The target is an ASCH domain-containing protein from Candidatus Berkelbacteria, and the sequence shown may be one domain of it.

Target sequence: MARKHLAVFVKGMAEKILSGVKSVEVRLSLHEVLPYKKVSKDDIIFLKISGGKIIGRVSVDNVLYYENLDKETVLNIQKEYNQEVSMDESFWQSKYSAKFATIIFLKKPTKFLASLVFRKTDRRPWVIIEEEGHRVDE

Starting binder, an 85-residue minibinder: QERRRRRRDREERREERILDIKQNLIEAIQLLLQLFAQQHSHGFSDSDYAEFLSQAAEIFHEFYAAVERELEEDDDDEEEEEEEQ

The site combines target strand residues, including L6, F46, I54 and R57, with the loop from T110 to D122 and the stretch from I128 to E131. Two binder helices face it. None of these binders has been made or assayed, so all structures and effects on binding are computed. Each variant is compared with the baseline, the best design up to that point.

## Variant 1

Problem: What happens when the starting binder takes I21H in helix 1 and F63Y in helix 2?

Solution: The pair is predicted to be helpful and becomes the baseline. H21 rests against target L113, as the isoleucine did. Y63 brushes the same leucine, whereas F63 had no consistent contact, and binder E62 and A66 now meet it too. Fuller enclosure of this hydrophobic side chain may explain the gain, though neither mutation can be credited alone.

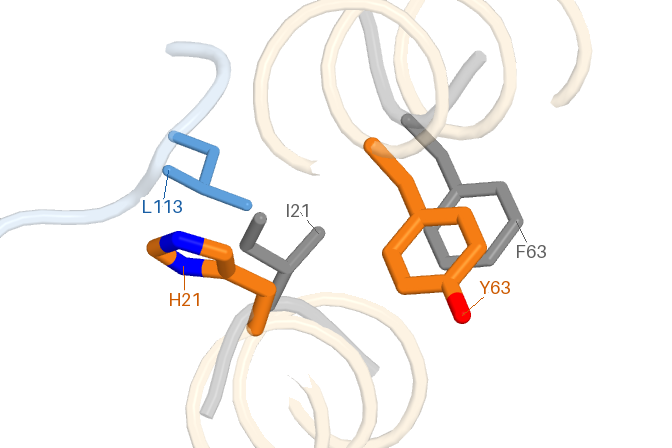
I21H and F63Y near target L113, with old side chains in gray, new ones in orange and target residues in blue. Here and below, any dashes link polar atoms that lie close in one sampled model; the description keeps to bonds found in a majority of the models.

## Variant 2

Problem: How does the binder fare with F36Y, Q38E and E62P?

Solution: It is predicted to bind more weakly, so the baseline stays. Y36 keeps the contact with target F118. E38 lies against target I129 but loses the glutamine's hydrogen bonds to the backbone of I128 and E130, plausibly because glutamate has no side-chain donor. P62 retains target A114 but loses L113, and proline may also distort helix 2. Binder A28 gains contact with target L116, evidently too little to compensate.

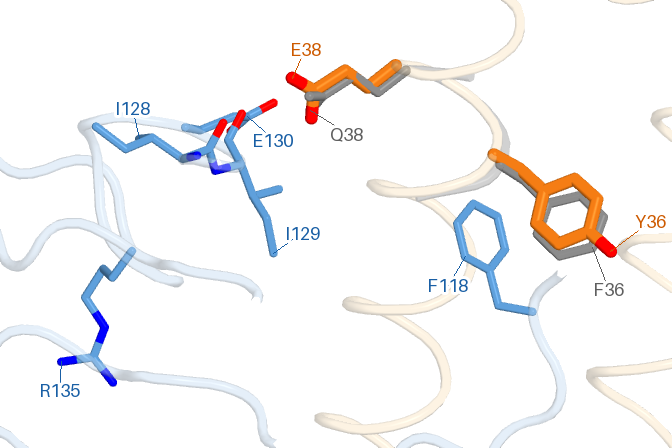
Q38E and F36Y with target F118, I128, I129, E130 and R135.

## Variant 3

Problem: What is the effect of A28S, Q38R and E51D?

Solution: Together they are predicted to be harmless but bring no gain, and are not kept. S28 only grazes target F112 and L116, where alanine sat against F112. R38 gives up the backbone hydrogen bonds and skims target I128 and I129, while D51 loses the salt bridge to target R119. Binder L35 also loses I129, and Q39 loses its bonds to the backbone of R119 and T121. The contacts do not explain why these losses cost so little.

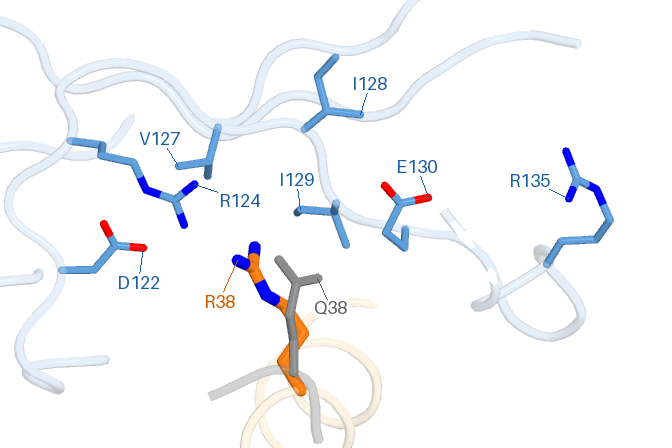
Q38R with nearby target residues, including I128, I129 and E130.

## Variant 4

Problem: How do Q34N, L35N and E51I affect the design?

Solution: This variant is predicted to bind far more weakly and is dropped. It cannot be placed reliably on the target, so only the old contacts offer clues. Binder Q34 lay against target I129, L35 against F118 and I129, and E51 paired with R119. A polar asparagine at 35 seems a poor partner for that hydrophobic surface, although the other mutations may contribute.

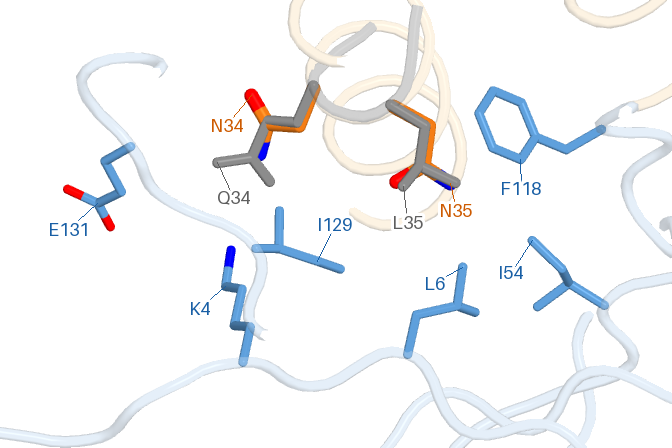
L35N and Q34N laid onto the earlier design's pose, near target L6, I54, F118 and I129.

## Variant 5

Problem: What follows from L35V, E51Q and A66S?

Solution: The set is predicted to be very harmful, and the baseline stands. No dependable binding arrangement emerges. Valine is hydrophobic, but it is shorter than leucine and less suited to a helix, so it may fail to reach target F118 and I129. E51Q also removes the charge that paired with target R119, and A66S puts a hydroxyl where alanine met L113. Their shares cannot be separated.

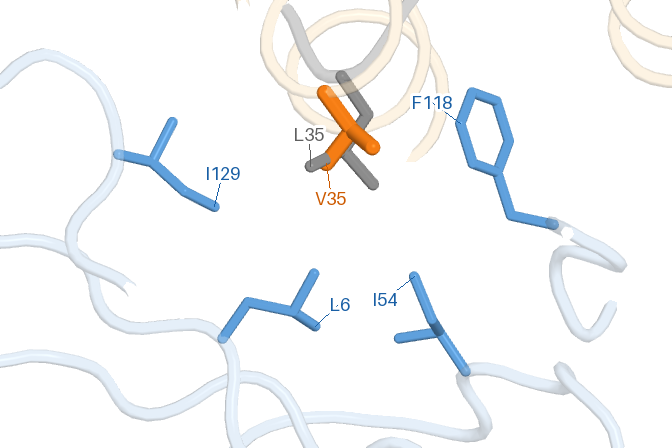
L35V with target L6, I54, F118 and I129.

## Variant 6

Problem: How does helix 1 respond to L31Y, L32R and L35F?

Solution: Predicted binding is much weaker, and the mutations are discarded. The binder's position becomes uncertain. In the baseline, L31 nestles among target F46, I54, F112 and L116, and L35 meets F118 and I129. Aromatic rings may be too bulky for these spaces. R32 also brings a charge to a position that lightly touched the hydrophobic target residues L116 and V117.

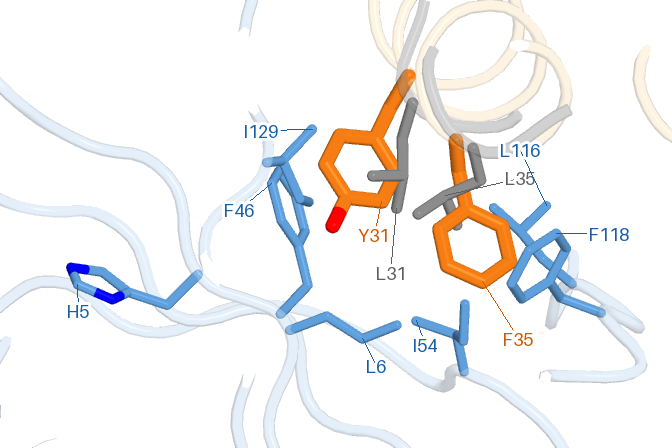
L31Y and L35F laid onto the earlier design's pose, near target L6, F46, I54, L116, F118 and I129.

## Variant 7

Problem: What do N24V and E27I do to the interface?

Solution: They are predicted to be strongly harmful and are not carried forward. No convincing complex is found. Binder N24 hydrogen-bonded to the backbone of target K111 and L113 while lying against F112 and L113. E27 touched target F46 and F112 and formed a salt bridge with R57. Hydrocarbon side chains can supply neither hydrogen bonds nor charge, which probably leaves those polar target groups without partners.

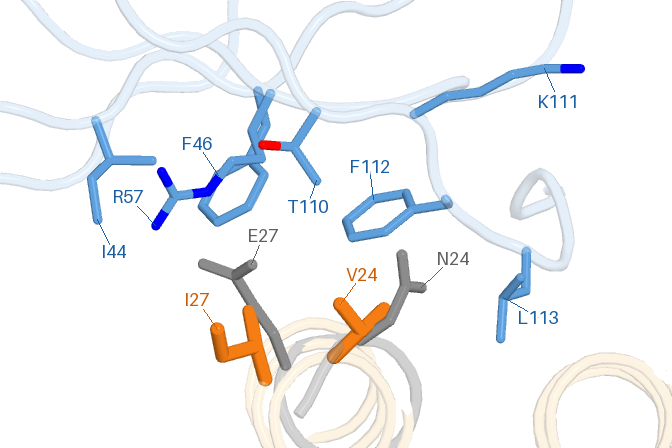
N24V and E27I laid onto the earlier design's pose, near target F46, R57, K111, F112 and L113.

## Variant 8

Problem: What results from combining A28L, Q38L and E51R?

Solution: The variant is predicted to bind far more weakly, leaving the baseline in place. Again there is no trustworthy placement to inspect. Leucine may crowd the spot where binder A28 met target F112. L38 cannot make the glutamine's hydrogen bonds, and R51 sets a positive charge near target R119, formerly a salt-bridge partner. Any of these could contribute.

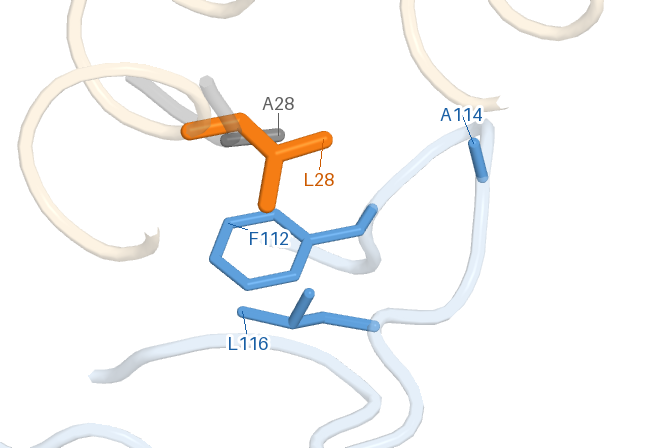
A28L with target F112, A114 and L116.

## Variant 9

Problem: What does E58N do on its own in helix 2?

Solution: The binder is predicted to bind more tightly, and this variant becomes the baseline. The gain belongs to this single mutation, yet the contacts do not account for it, since both glutamate and asparagine only brush target A114. A shorter, uncharged side chain may simply sit more comfortably at the edge of the interface.

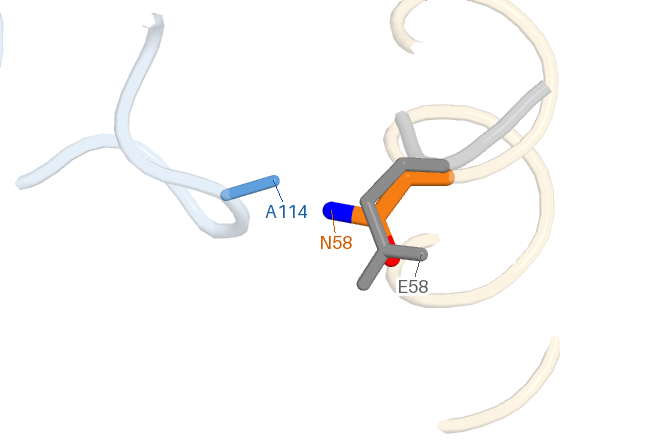
E58N beside target A114.

## Variant 10

Problem: How does the design fare with K22R, L25A and E51D?

Solution: These mutations are predicted to be helpful, and all are carried into the new baseline. Binder positions 22 and 25 have no lasting target contact before or after. D51 loses the salt bridge to target R119, while binder A28 gains contact with L116. A subtle resettling of helix 1 might be responsible, but no mutation is isolated. As in variant 3, the salt bridge looks dispensable.

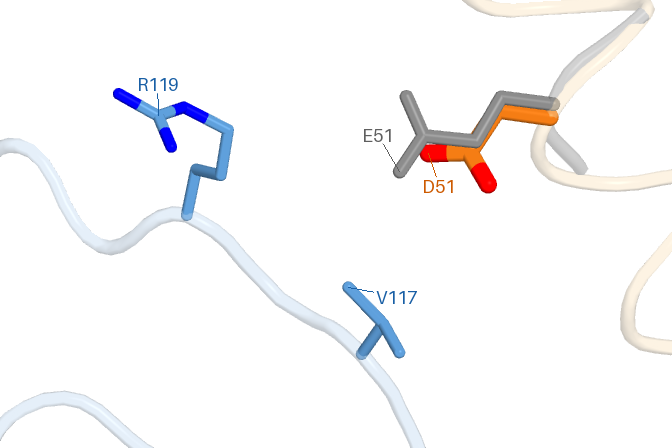
E51D with target V117 and R119.

## Variant 11

Problem: What happens with E15A and A28T?

Solution: Weaker binding is predicted, so neither is kept. Binder position 15 stays clear of the target, and T28 touches F112 and L116 as alanine did. The changes lie around it: binder L31 loses target I54 and L35 loses L6, while L32 gains L116 and I59 gains A114. The larger, branched threonine may nudge helix 1 away from the target's strands.

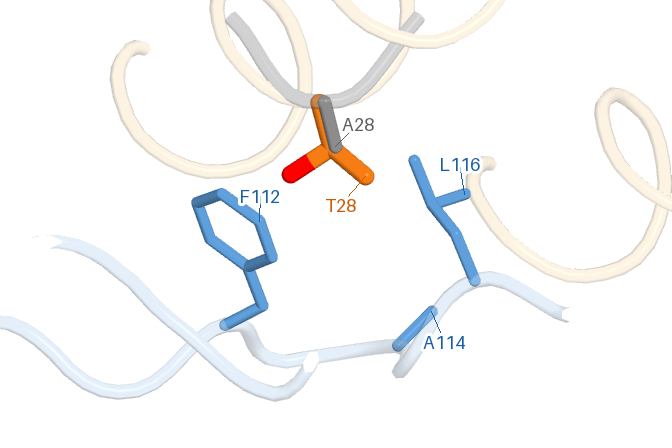
A28T with target F112, A114 and L116.

## Variant 12

Problem: What is the effect of pairing A28T with Q38L?

Solution: The pair is predicted to be harmful and is set aside. T28 keeps target L116 but loses F112. L38 trades the backbone hydrogen bonds to target I128 and E130 for contact with F118. Meanwhile binder L35 loses L6 and I129, and F36 loses F118. The new hydrophobic contact apparently does not repay the disruption around it.

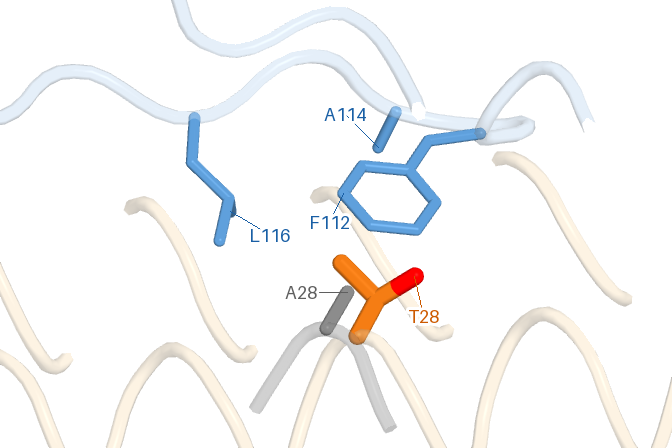
A28T shown beside target F112, A114 and L116.

## Variant 13

Problem: How do A28T, L53D and E62Q change the binder?

Solution: It is predicted to bind more weakly, and the baseline is retained. Binder position 53 remains off the interface, and Q62 preserves the contacts with target L113 and A114. T28 again holds L116 without F112. Further along helix 1, L35 loses target L6, F36 loses F118, and Q38 loses its bond to the E130 backbone. This pattern fits a displaced helix, though D53 could also affect the binder's fold.

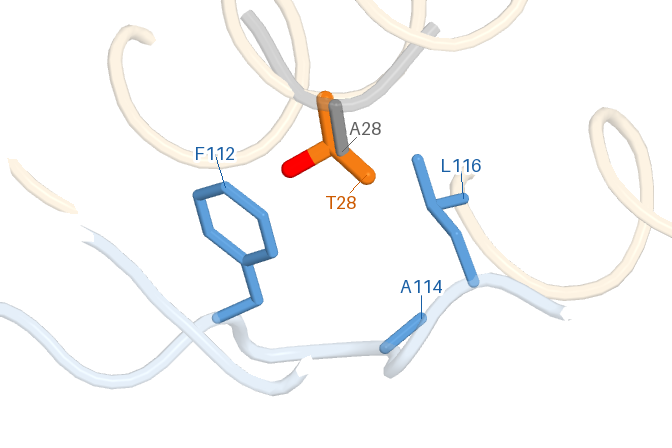
A28T near target residues F112, A114 and L116.

## Variant 14

Problem: What comes of R3E, A28T and D75P?

Solution: The combination is predicted to be harmful and is not adopted. Binder positions 3 and 75 do not engage the target in either form. T28 meets F112 and L116, and, as in variant 11, binder L31 loses target I54 while L32 gains L116 and I59 gains A114. A28T is never tested alone, but its presence in variants 11 to 14 makes it the likeliest common cause.

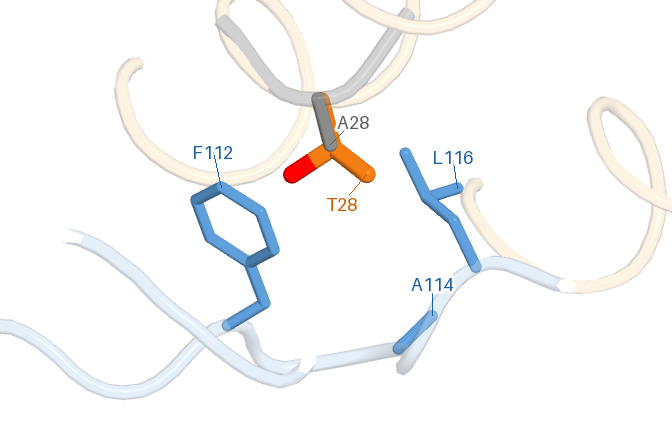
Target F112, A114 and L116 drawn with A28T.

## Variant 15

Problem: What do Q38W and Q55F do together?

Solution: The variant is predicted to bind much more weakly and is dropped. W38 spreads across target L6, F118, K120, V127 and E132, but forfeits the backbone hydrogen bonds. F55 lies against target L116 and V117 without the glutamine's bond to the V117 backbone. Binder D51 gains a salt bridge to R119, yet E27 no longer nestles against F46 and R57, and A28 loses L116. Broader contact seems a poor substitute for hydrogen bonds and a well-seated helix.

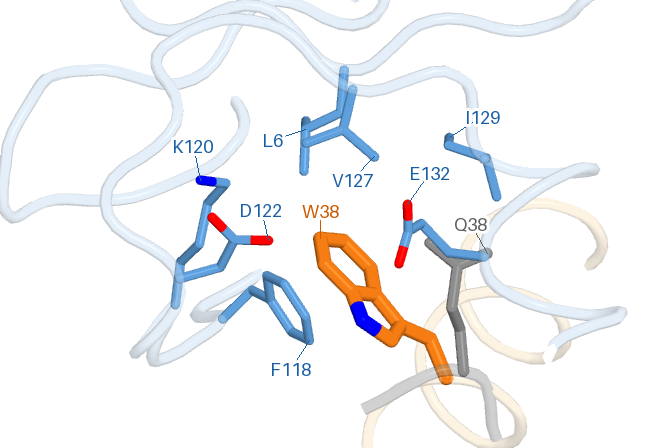
Q38W with target L6, F118, K120, V127 and E132 among the residues drawn.

## Variant 16

Problem: How does the design respond to E16L in helix 1 and H42D in the binder's loop?

Solution: The pair is predicted to be harmless, with no real gain, so the baseline is unchanged. Neither position has a persistent target contact before or after, which is consistent with the neutral result.

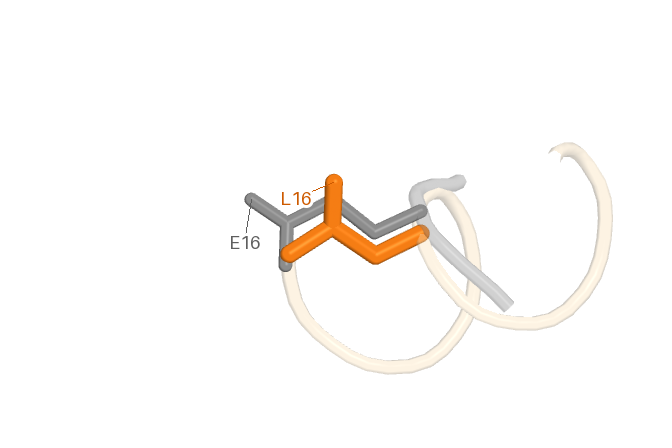
E16L, with no target residue close enough to be drawn.

## What the predictions favor

The best design is variant 10, which carries I21H, K22R, L25A, E51D, E58N and F63Y. It is predicted to bind far more tightly than the starting binder, and its interface is modelled with confidence.

Final sequence: QERRRRRRDREERREERILDHRQNAIEAIQLLLQLFAQQHSHGFSDSDYADFLSQAANIFHEYYAAVERELEEDDDDEEEEEEEQ

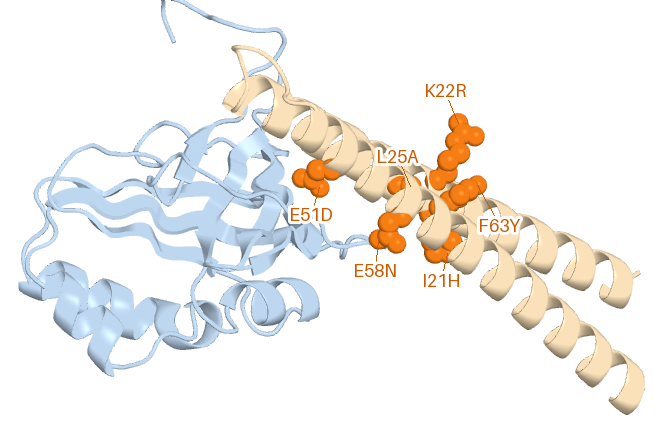
The final complex, with the target in pale blue, the binder in pale orange and side chains that differ from the start as orange spheres.

The predictions favor a hydrophobic center on helix 1. Leucine suits binder position 31, among target F46, I54, F112 and L116, and position 35, against L6, F118 and I129, with F36 alongside on F118. Position 28 appears to need a small side chain: alanine is in the best design, and serine is tolerated in one combination.

Around this center they favor polar side chains with specific partners. Binder N24 bonds to the backbone of target K111 and L113, Q39 to that of R119 and T121, and Q55 to that of V117, while E27 pairs with R57. Q38 bonds to the I128 and E130 backbone, although a variant with arginine there holds level. At the margin, they favor H21, E62 and A66 around target L113, and asparagine over glutamate at 58. The salt bridge from position 51 appears optional.

The changes to avoid are threonine or leucine at 28, replacements for the central leucines, proline at 62, and hydrophobic substitutes for N24, E27, Q38 or Q55. These warnings all come from combined mutations, so each individual cost remains an inference.